# Tuning a minibinder against a YqcC family protein

The target is a YqcC family protein from Gammaproteobacteria.

Target sequence: MTSTTPDRLYIAIAAELLDIRAEMSALQLWQSEAPCEEALASHAPFCVDTLEFTQWVQFVFLVRMHKVIEQRQPLPQSCDIAPMAEEYFKQHGGAGNALINSLRRVDDLISGRADAALKRAPLSS

Starting minibinder: QKKKKKKIRKKAKKQLKNLLKYIEEQAKKGASPEKIRLLFRIYISFLMMFLENPEAARDFIEFFQ

A model of the two together, with the target as the first chain:
Amino acid sequence: MTSTTPDRLYIAIAAELLDIRAEMSALQLWQSEAPCEEALASHAPFCVDTLEFTQWVQFVFLVRMHKVIEQRQPLPQSCDIAPMAEEYFKQHGGAGNALINSLRRVDDLISGRADAALKRAPLSS
Amino acid sequence: QKKKKKKIRKKAKKQLKNLLKYIEEQAKKGASPEKIRLLFRIYISFLMMFLENPEAARDFIEFFQ
């Protein structure tokens, strides 16, 4: 209950996570079946040996972020996922741009560059 | 306190080395240039977090482990 992270930051991040899901669904990258437990338990960073980047986003990143927001747990001190998405979608002719931009806003919010990202949050509180 | 921080920092350095080794193995196996560039982008992002703040890099790893 005594998180030092302000509620407006959790709300802003939660809004971006919903957009990420919608954007992944629109790209037909949202899977109904989860990877097996062994794949999710990879010791490699980002499960690079067992998961595609988009699977890591859906089943590791989003799952953990939703849990942390729901429980008001401390956020990580930094996040730099958007450049990975930019590289992943480089050959997709701009189709991934909305998803990349949502991930960039999450990176900014988590990493303390919140002024630009909070300007995009339409809800007044 | 010092021993715990030093052990954690060594673990993060080992993960960076293992990731680089994985990238080299994928390149030898003929992985596509697109996949190799993605893996290097991941490596660089992780390295930059570690160099800027090793505790933040550790927090990120533990947060998603």
């Amino acid at each position: 209950m005594t998180s030092t992270t302000p509620d407006r930051l959790y709300i802003a991040i939660a809004a971006e996570l919903l957009d990420i899901r919608a954007e992944m669904s629109a790209l037909q990258l949202w899977q109904s079946e989860a990877p097996c437990e062994e794949a999710l338990a990879s010791h490699a960073p980002f499960c690079v040996d067992t998961l595609e980047f988009t699977q890591w986003v859906q089943f590791v990143f989003l799952v953990r972020m939703h849990k942390v927001i729901e429980q008001r747990q401390p956020l990580p001190q930094s996040c730099d996922i958007a450049p990975m998405a930019e590289e992943y979608f480089k050959q997709h002719g701009g189709a991934g741009n909305a998803l990349i931009n949502s991930l960039r806003r999450v990176d900014d919010l988590i990493s303390g560059r919140a002024d630009a990202a909070l300007k995009r949050a339409p809800l007044s509180s | 306190q010092k021993k715990k921080k030093k052990k954690i920092r060594k673990k993060a350095k080992k993960q960076l080395k293992n990731l680089l080794k994985y990238i080299e193995e994928q390149a030898k196996k003929g992985a596509s240039p697109e996949k190799i560039r993605l893996l290097f982008r991941i490596y660089i992002s992780f390295l930059m977090m570690f160099l800027e703040n090793p505790e933040a890099a550790r927090d990120f790893i533990e947060f998603f482990q």

All structures and binding effects here are computed estimates, and none has been tested experimentally.

## Mutant 1

The starting binder, our first template, takes leucine 38 to tryptophan (helix 2) and phenylalanine 64 to leucine (helix 3). It comes out behind in the prediction. Trp38 adds contacts with the target's Val48 and Phe53 and hydrogen-bonds to its Met84 backbone. Leu64, however, keeps only target Trp56, trading Phe61, Arg64 and Met65 for Phe46. That loss may outweigh the gain, though neither mutation is isolated.

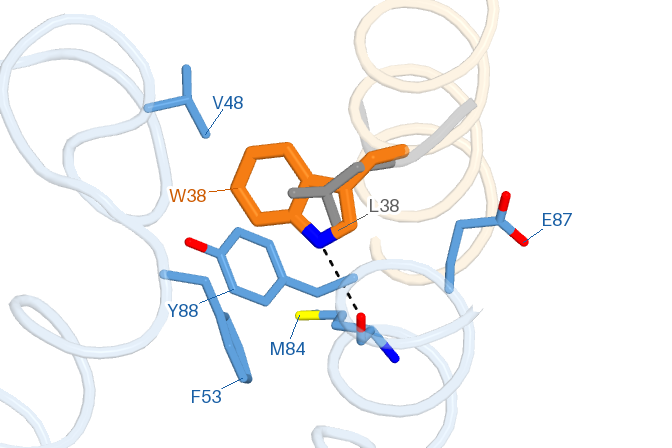
Leucine 38 to tryptophan near target Phe53, Met84 and Tyr88, with the old side chain gray, the new one orange and target residues blue. Each close-up shows one of several predicted models, with close polar atoms joined by dashes; the description keeps to bonds found in a majority of the models.

## Mutant 2

With leucine 39 to phenylalanine and phenylalanine 63 to tyrosine, predicted affinity is lower. Leu39 touched the target's Val48, while Phe63 lay against its Arg64, Met65, Val68 and Pro76. The mutant cannot be placed reliably, so extra bulk or a hydroxyl among greasy neighbors are only possible explanations.

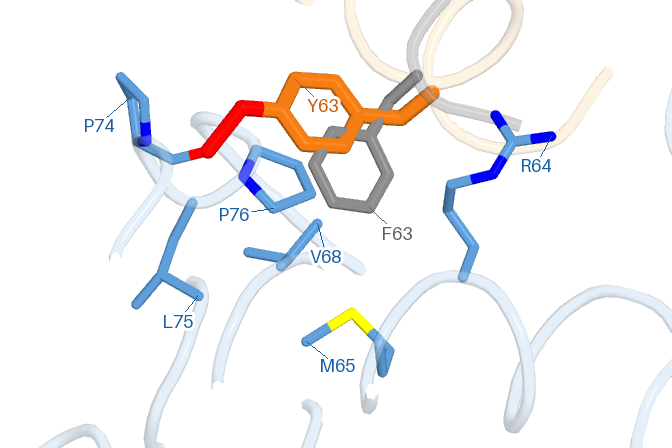
Phenylalanine 63 to tyrosine beside target Arg64, Met65, Val68 and Pro76.

## Mutant 3

Isoleucine 23 to valine with leucine 38 to phenylalanine is predicted to be advantageous. Position 23, in helix 1, has no lasting hold on the target either way. Phe38 retains the target's Met84, Glu87 and Tyr88 and adds Phe53, while binder Arg41 gains a salt bridge to target Glu86. Better filling of an aromatic patch is the likely reason, but both mutations enter the template together.

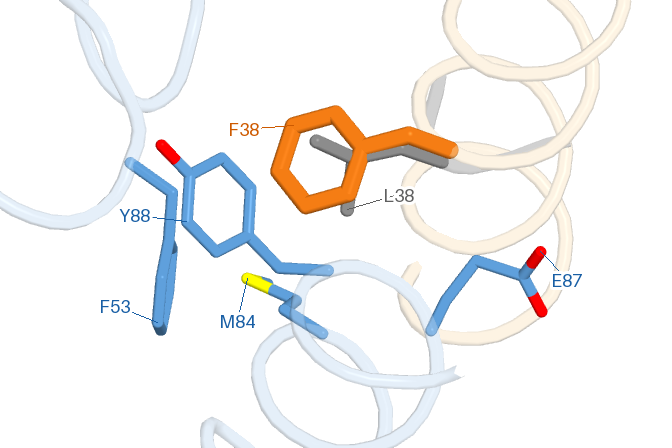
Leucine 38 to phenylalanine among target Phe53, Met84, Glu87 and Tyr88.

## Mutant 4

This mutant combines leucine 19 to lysine, phenylalanine 38 to tryptophan, serine 45 to tyrosine and phenylalanine 63 to tyrosine. It is expected to be a much weaker binder. Leu19 and Ser45 only grazed the target, whereas both phenylalanines were well engaged. Three enlarged side chains could crowd the interface, but without a dependable modeled complex the cause stays open.

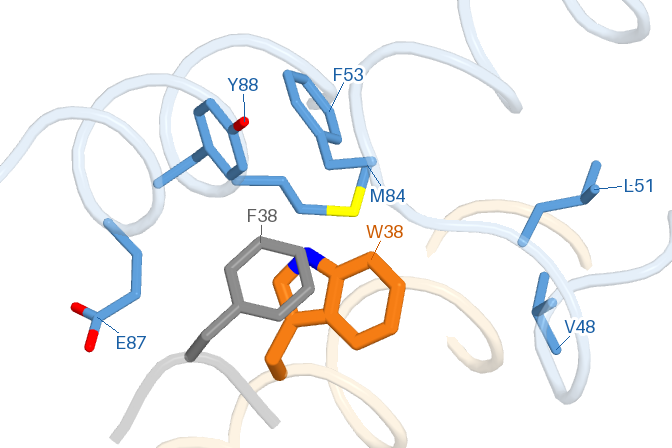
Phenylalanine 38 to tryptophan near target Val48, Phe53, Met84 and Tyr88.

## Mutant 5

Leucine 39 to histidine plus isoleucine 42 to valine falls far behind in the prediction. These helix 2 residues covered the target's Val48 (Leu39) and its Phe46 and Met84 (Ile42). No trustworthy binding mode emerges. A more polar residue beside a shorter one plausibly covers this hydrophobic surface poorly.

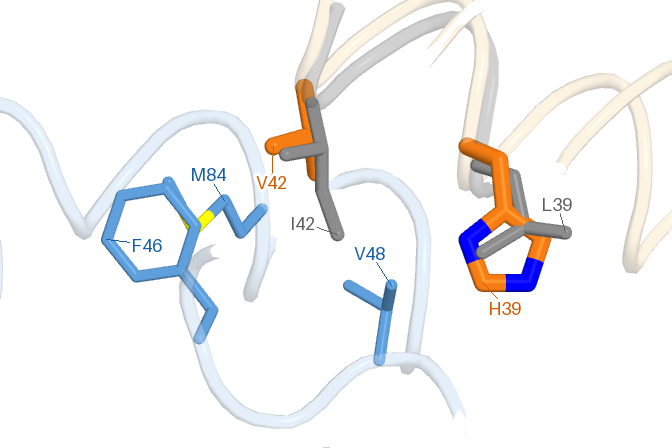
Isoleucine 42 to valine and leucine 39 to histidine, overlaid on the template's pose near target Phe46, Val48 and Met84.

## Mutant 6

Arginine 41 to lysine, alone in helix 2, lowers predicted affinity. Lysine still rests against the target's Pro83 and Glu87, but the salt bridges to Glu86 and Glu87 disappear. Arginine's broad guanidinium group can probably span two carboxylates where lysine's single amine cannot.

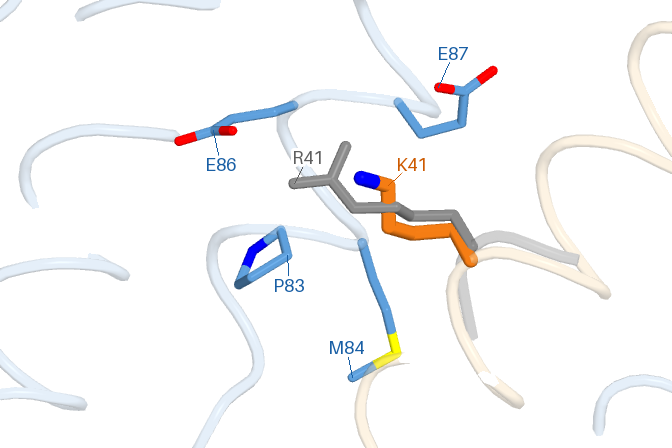
Arginine 41 to lysine facing target Pro83, Glu86 and Glu87.

## Mutant 7

Serine 45 to tyrosine with glutamine 65 to serine is predicted to be damaging. Tyr45 hydrogen-bonds to the target's Asp80 and reaches Met84, but binder Arg41 loses target Pro83 and its Glu86 bridge. The binder's last residue also gives up faint contact with the target's Ser42–Pro45 loop. The large ring may disturb its neighbors, although either mutation could be responsible.

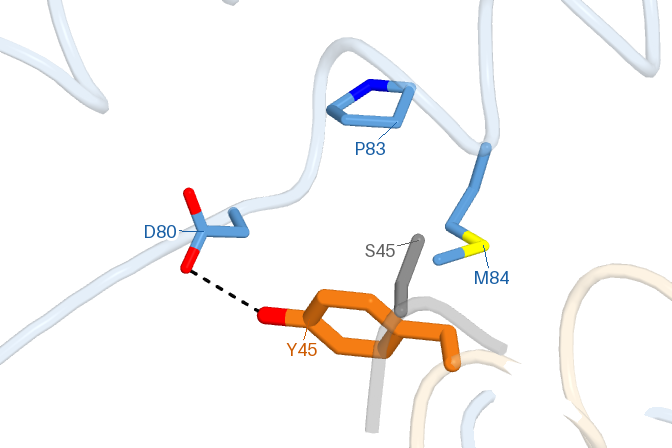
Serine 45 to tyrosine beside target Asp80, Pro83 and Met84.

## Mutant 8

Changing only arginine 58 to leucine gives a higher predicted affinity, and the template keeps it. Neither side chain steadily touches the target, so direct contacts don't explain this. Helix 3 may settle differently: binder Asp59 now meets target Pro76 and hydrogen-bonds to the backbone of Gln77 instead of its side chain.

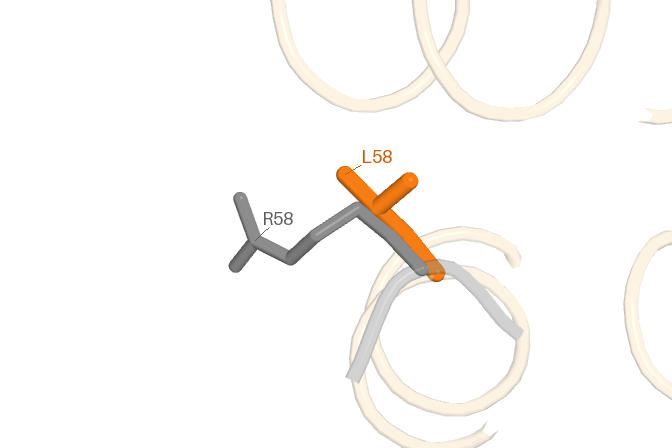
Arginine 58 to leucine, with no target residue close enough to draw.

## Mutant 9

Phenylalanine 64 to aspartate is predicted to be severely damaging. The ring sat among the target's Trp56, Phe61, Arg64 and Met65, and without it the binder's position becomes uncertain. Despite the nearby arginine, this site is mostly hydrophobic, and burying a small carboxylate there is presumably costly.

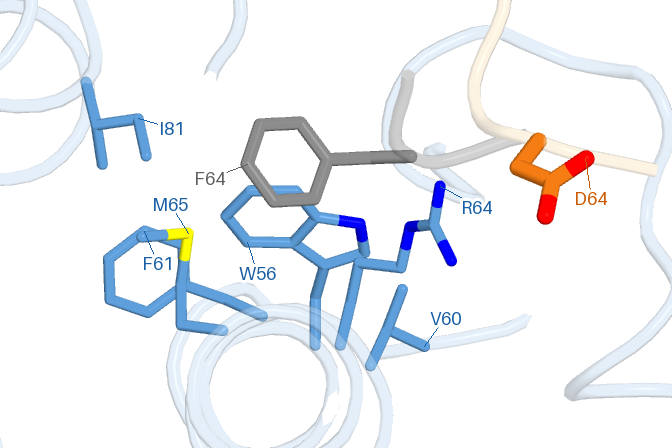
Phenylalanine 64 to aspartate, overlaid on the template's pose near target Trp56, Phe61, Arg64 and Met65.

## Mutant 10

Tyrosine 22 to glutamate with serine 45 to valine comes out ahead in the prediction and becomes the template. Val45 sits against the target's Asp80, Pro83 and Met84, where serine only brushed the first two. Glu22, in helix 1, keeps target Val48 and Asp49 but puts a negative charge near that aspartate. The compact, nonpolar valine therefore looks the likelier contributor.

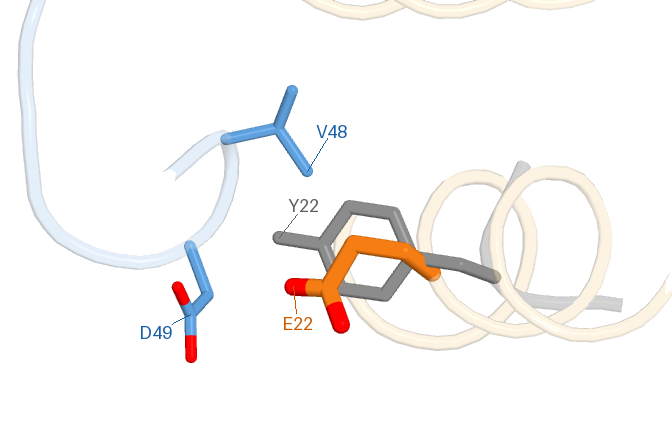
Tyrosine 22 to glutamate next to target Val48 and Asp49.

## Mutant 11

Here we have phenylalanine 38 to methionine, valine 45 to leucine, glutamate 55 to leucine and phenylalanine 60 to leucine. The result is expected to be a weaker binder. Met38 keeps the same partners, and position 55 still just skims target Gln77. Leu45 retains only target Pro83, while Leu60 retains Cys79 but loses Phe46, Ser78, Ile81 and Met84. Thinner packing at these two positions is a reasonable suspect.

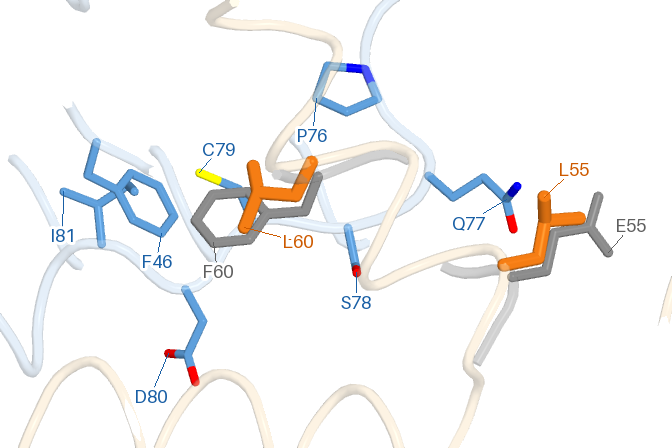
Phenylalanine 60 to leucine and glutamate 55 to leucine near target Phe46 and the Pro76–Ile81 stretch.

## Mutant 12

The mutations are glutamine 15 to lysine, glutamate 22 to tyrosine, arginine 37 to alanine and aspartate 59 to glutamate. Predicted affinity rises, and all four carry forward. The longer Glu59 hydrogen-bonds to both the backbone and side chain of target Gln77, and restoring Tyr22 removes the like-charge pairing with target Asp49. Either could help. Positions 15 and 37 make only glancing contact before and after.

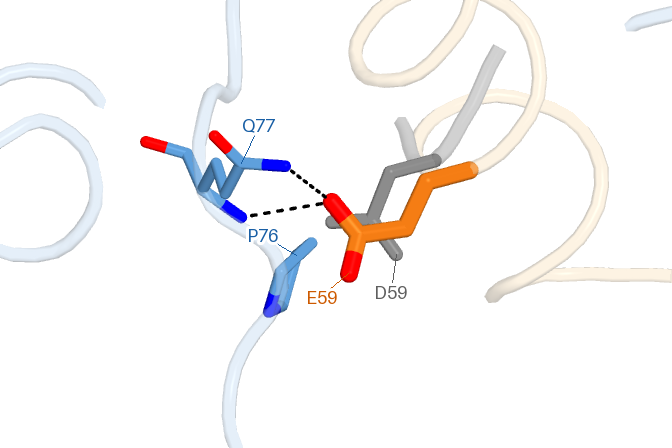
Aspartate 59 to glutamate beside target Pro76 and Gln77.

## Mutant 13

Arginine 41 to lysine, tried on the current template, is predicted to be tolerated, with essentially no change. Lysine again keeps target Pro83 and Glu87 without forming a salt bridge. This time arginine was bridging only Glu87, so its earlier advantage may have depended on also reaching Glu86.

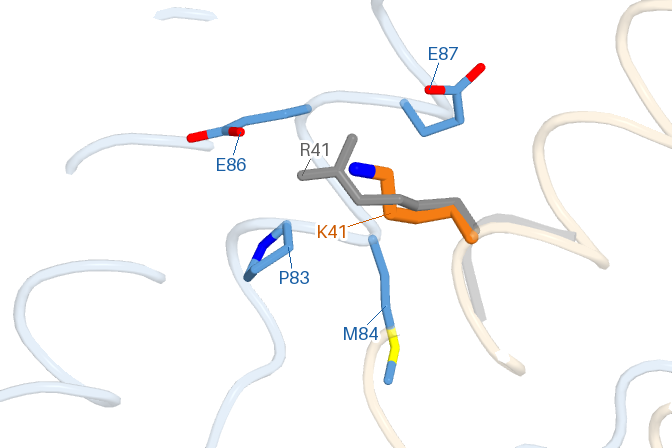
Arginine 41 to lysine near target Pro83, Glu86 and Glu87.

## Mutant 14

For phenylalanine 38 to asparagine with glutamate 59 to tryptophan, predicted affinity is far lower. Asn38 holds only the target's Glu87, abandoning Phe53, Met84 and Tyr88. Trp59 lies along target Pro74, Leu75 and Pro76 but forfeits the Gln77 hydrogen bonds. Both the uncovered aromatic patch and the missing polar bonds could contribute.

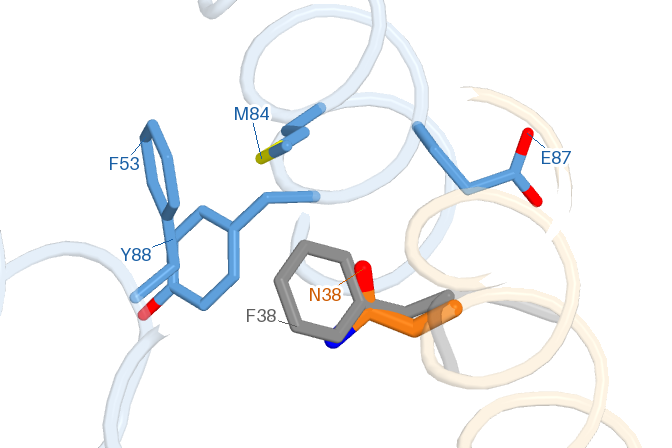
Phenylalanine 38 to asparagine amid target Phe53, Met84, Glu87 and Tyr88.

## Mutant 15

Phenylalanine 64 to leucine, now by itself, comes out behind in the prediction. As in mutant 1, leucine touches the target's Phe46 and Trp56 but misses Phe61, Arg64 and Met65. Binder Phe60 and Ile61 also lose target Phe46. Hydrophobicity alone seems insufficient, and the earlier setback need not have involved Trp38.

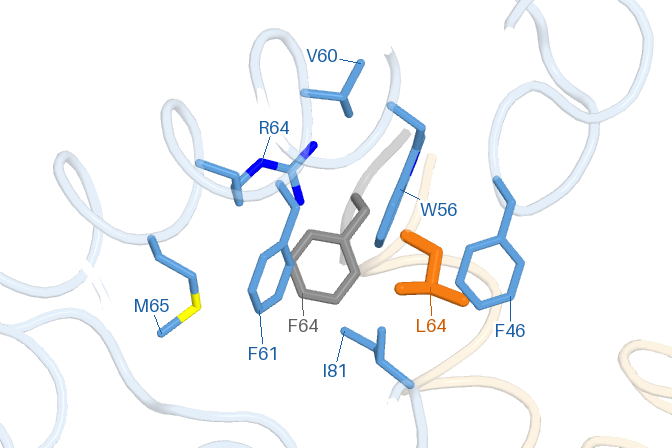
Phenylalanine 64 to leucine near target Phe46, Trp56, Phe61 and Met65.

## Mutant 16

Leucine 19 to isoleucine with phenylalanine 64 to histidine is expected to bind far more weakly. Ile19 swaps a marginal contact with target Val48 for one with Pro45. His64 meets the same reduced set of partners as leucine did, and binder Phe63 loses its backbone hydrogen bond to target Arg64. The smaller, polar ring is the probable cause, though it isn't tried alone.

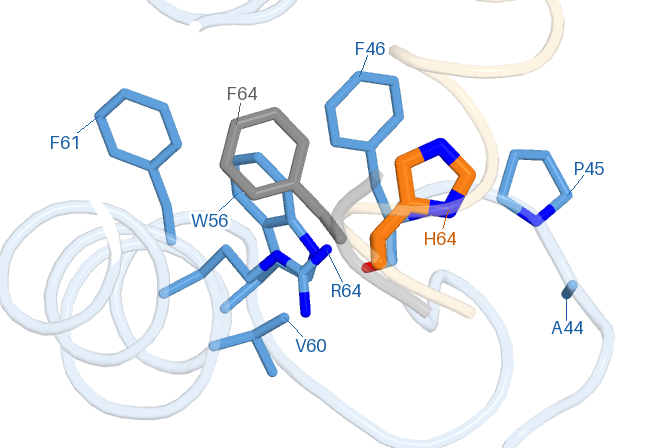
Phenylalanine 64 to histidine near target Phe46, Trp56, Phe61 and Arg64.

## What this target wants from a binder

The best design is mutant 12, which comes out far ahead of the start in the prediction.

Final sequence: QKKKKKKIRKKAKKKLKNLLKYVEEQAKKGASPEKIAFLFRIYIVFLMMFLENPEAALEFIEFFQ

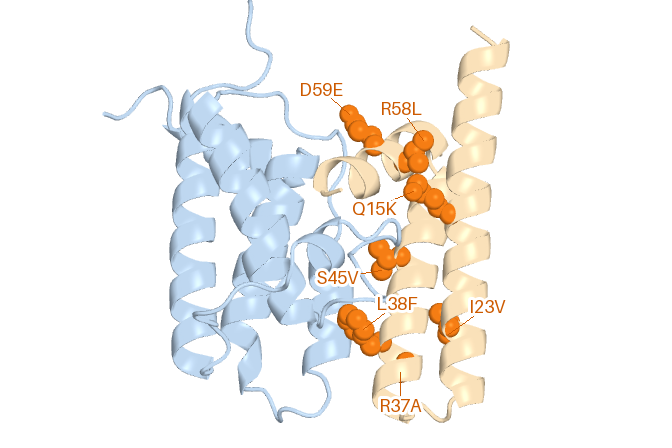
The final complex, with the target pale blue, the binder pale orange and side chains that differ from the start as orange spheres.

The predictions favor a largely hydrophobic face on binder helices 2 and 3. The clearest preference is phenylalanine at 64, against the target's Trp56, Phe61, Arg64 and Met65. With evidence only from combined mutations, they also favor Phe38 by target Phe53 and Tyr88, Phe60 by target Phe46 and Ile81, and Phe63 by target Val68 and Pro76.

Aliphatic side chains appear to suit the surface in between: Leu39 and Ile42 over target Val48, and a compact Val45 against target Pro83 and Met84.

Around the edge, the modeled complexes favor Glu59 hydrogen-bonding to target Gln77 and an uncharged Tyr22 beside target Asp49. Arginine at 41 seems preferable to lysine only when it bridges both target glutamates. Leu58 is favored without touching the target, so positions off the interface deserve attention too.

The predictions argue against small, polar or charged replacements for the anchoring phenylalanines. Extra bulk also deserves caution, since every mutant that introduces a tryptophan, or a tyrosine at 45 or 63, is predicted to bind more weakly than its template.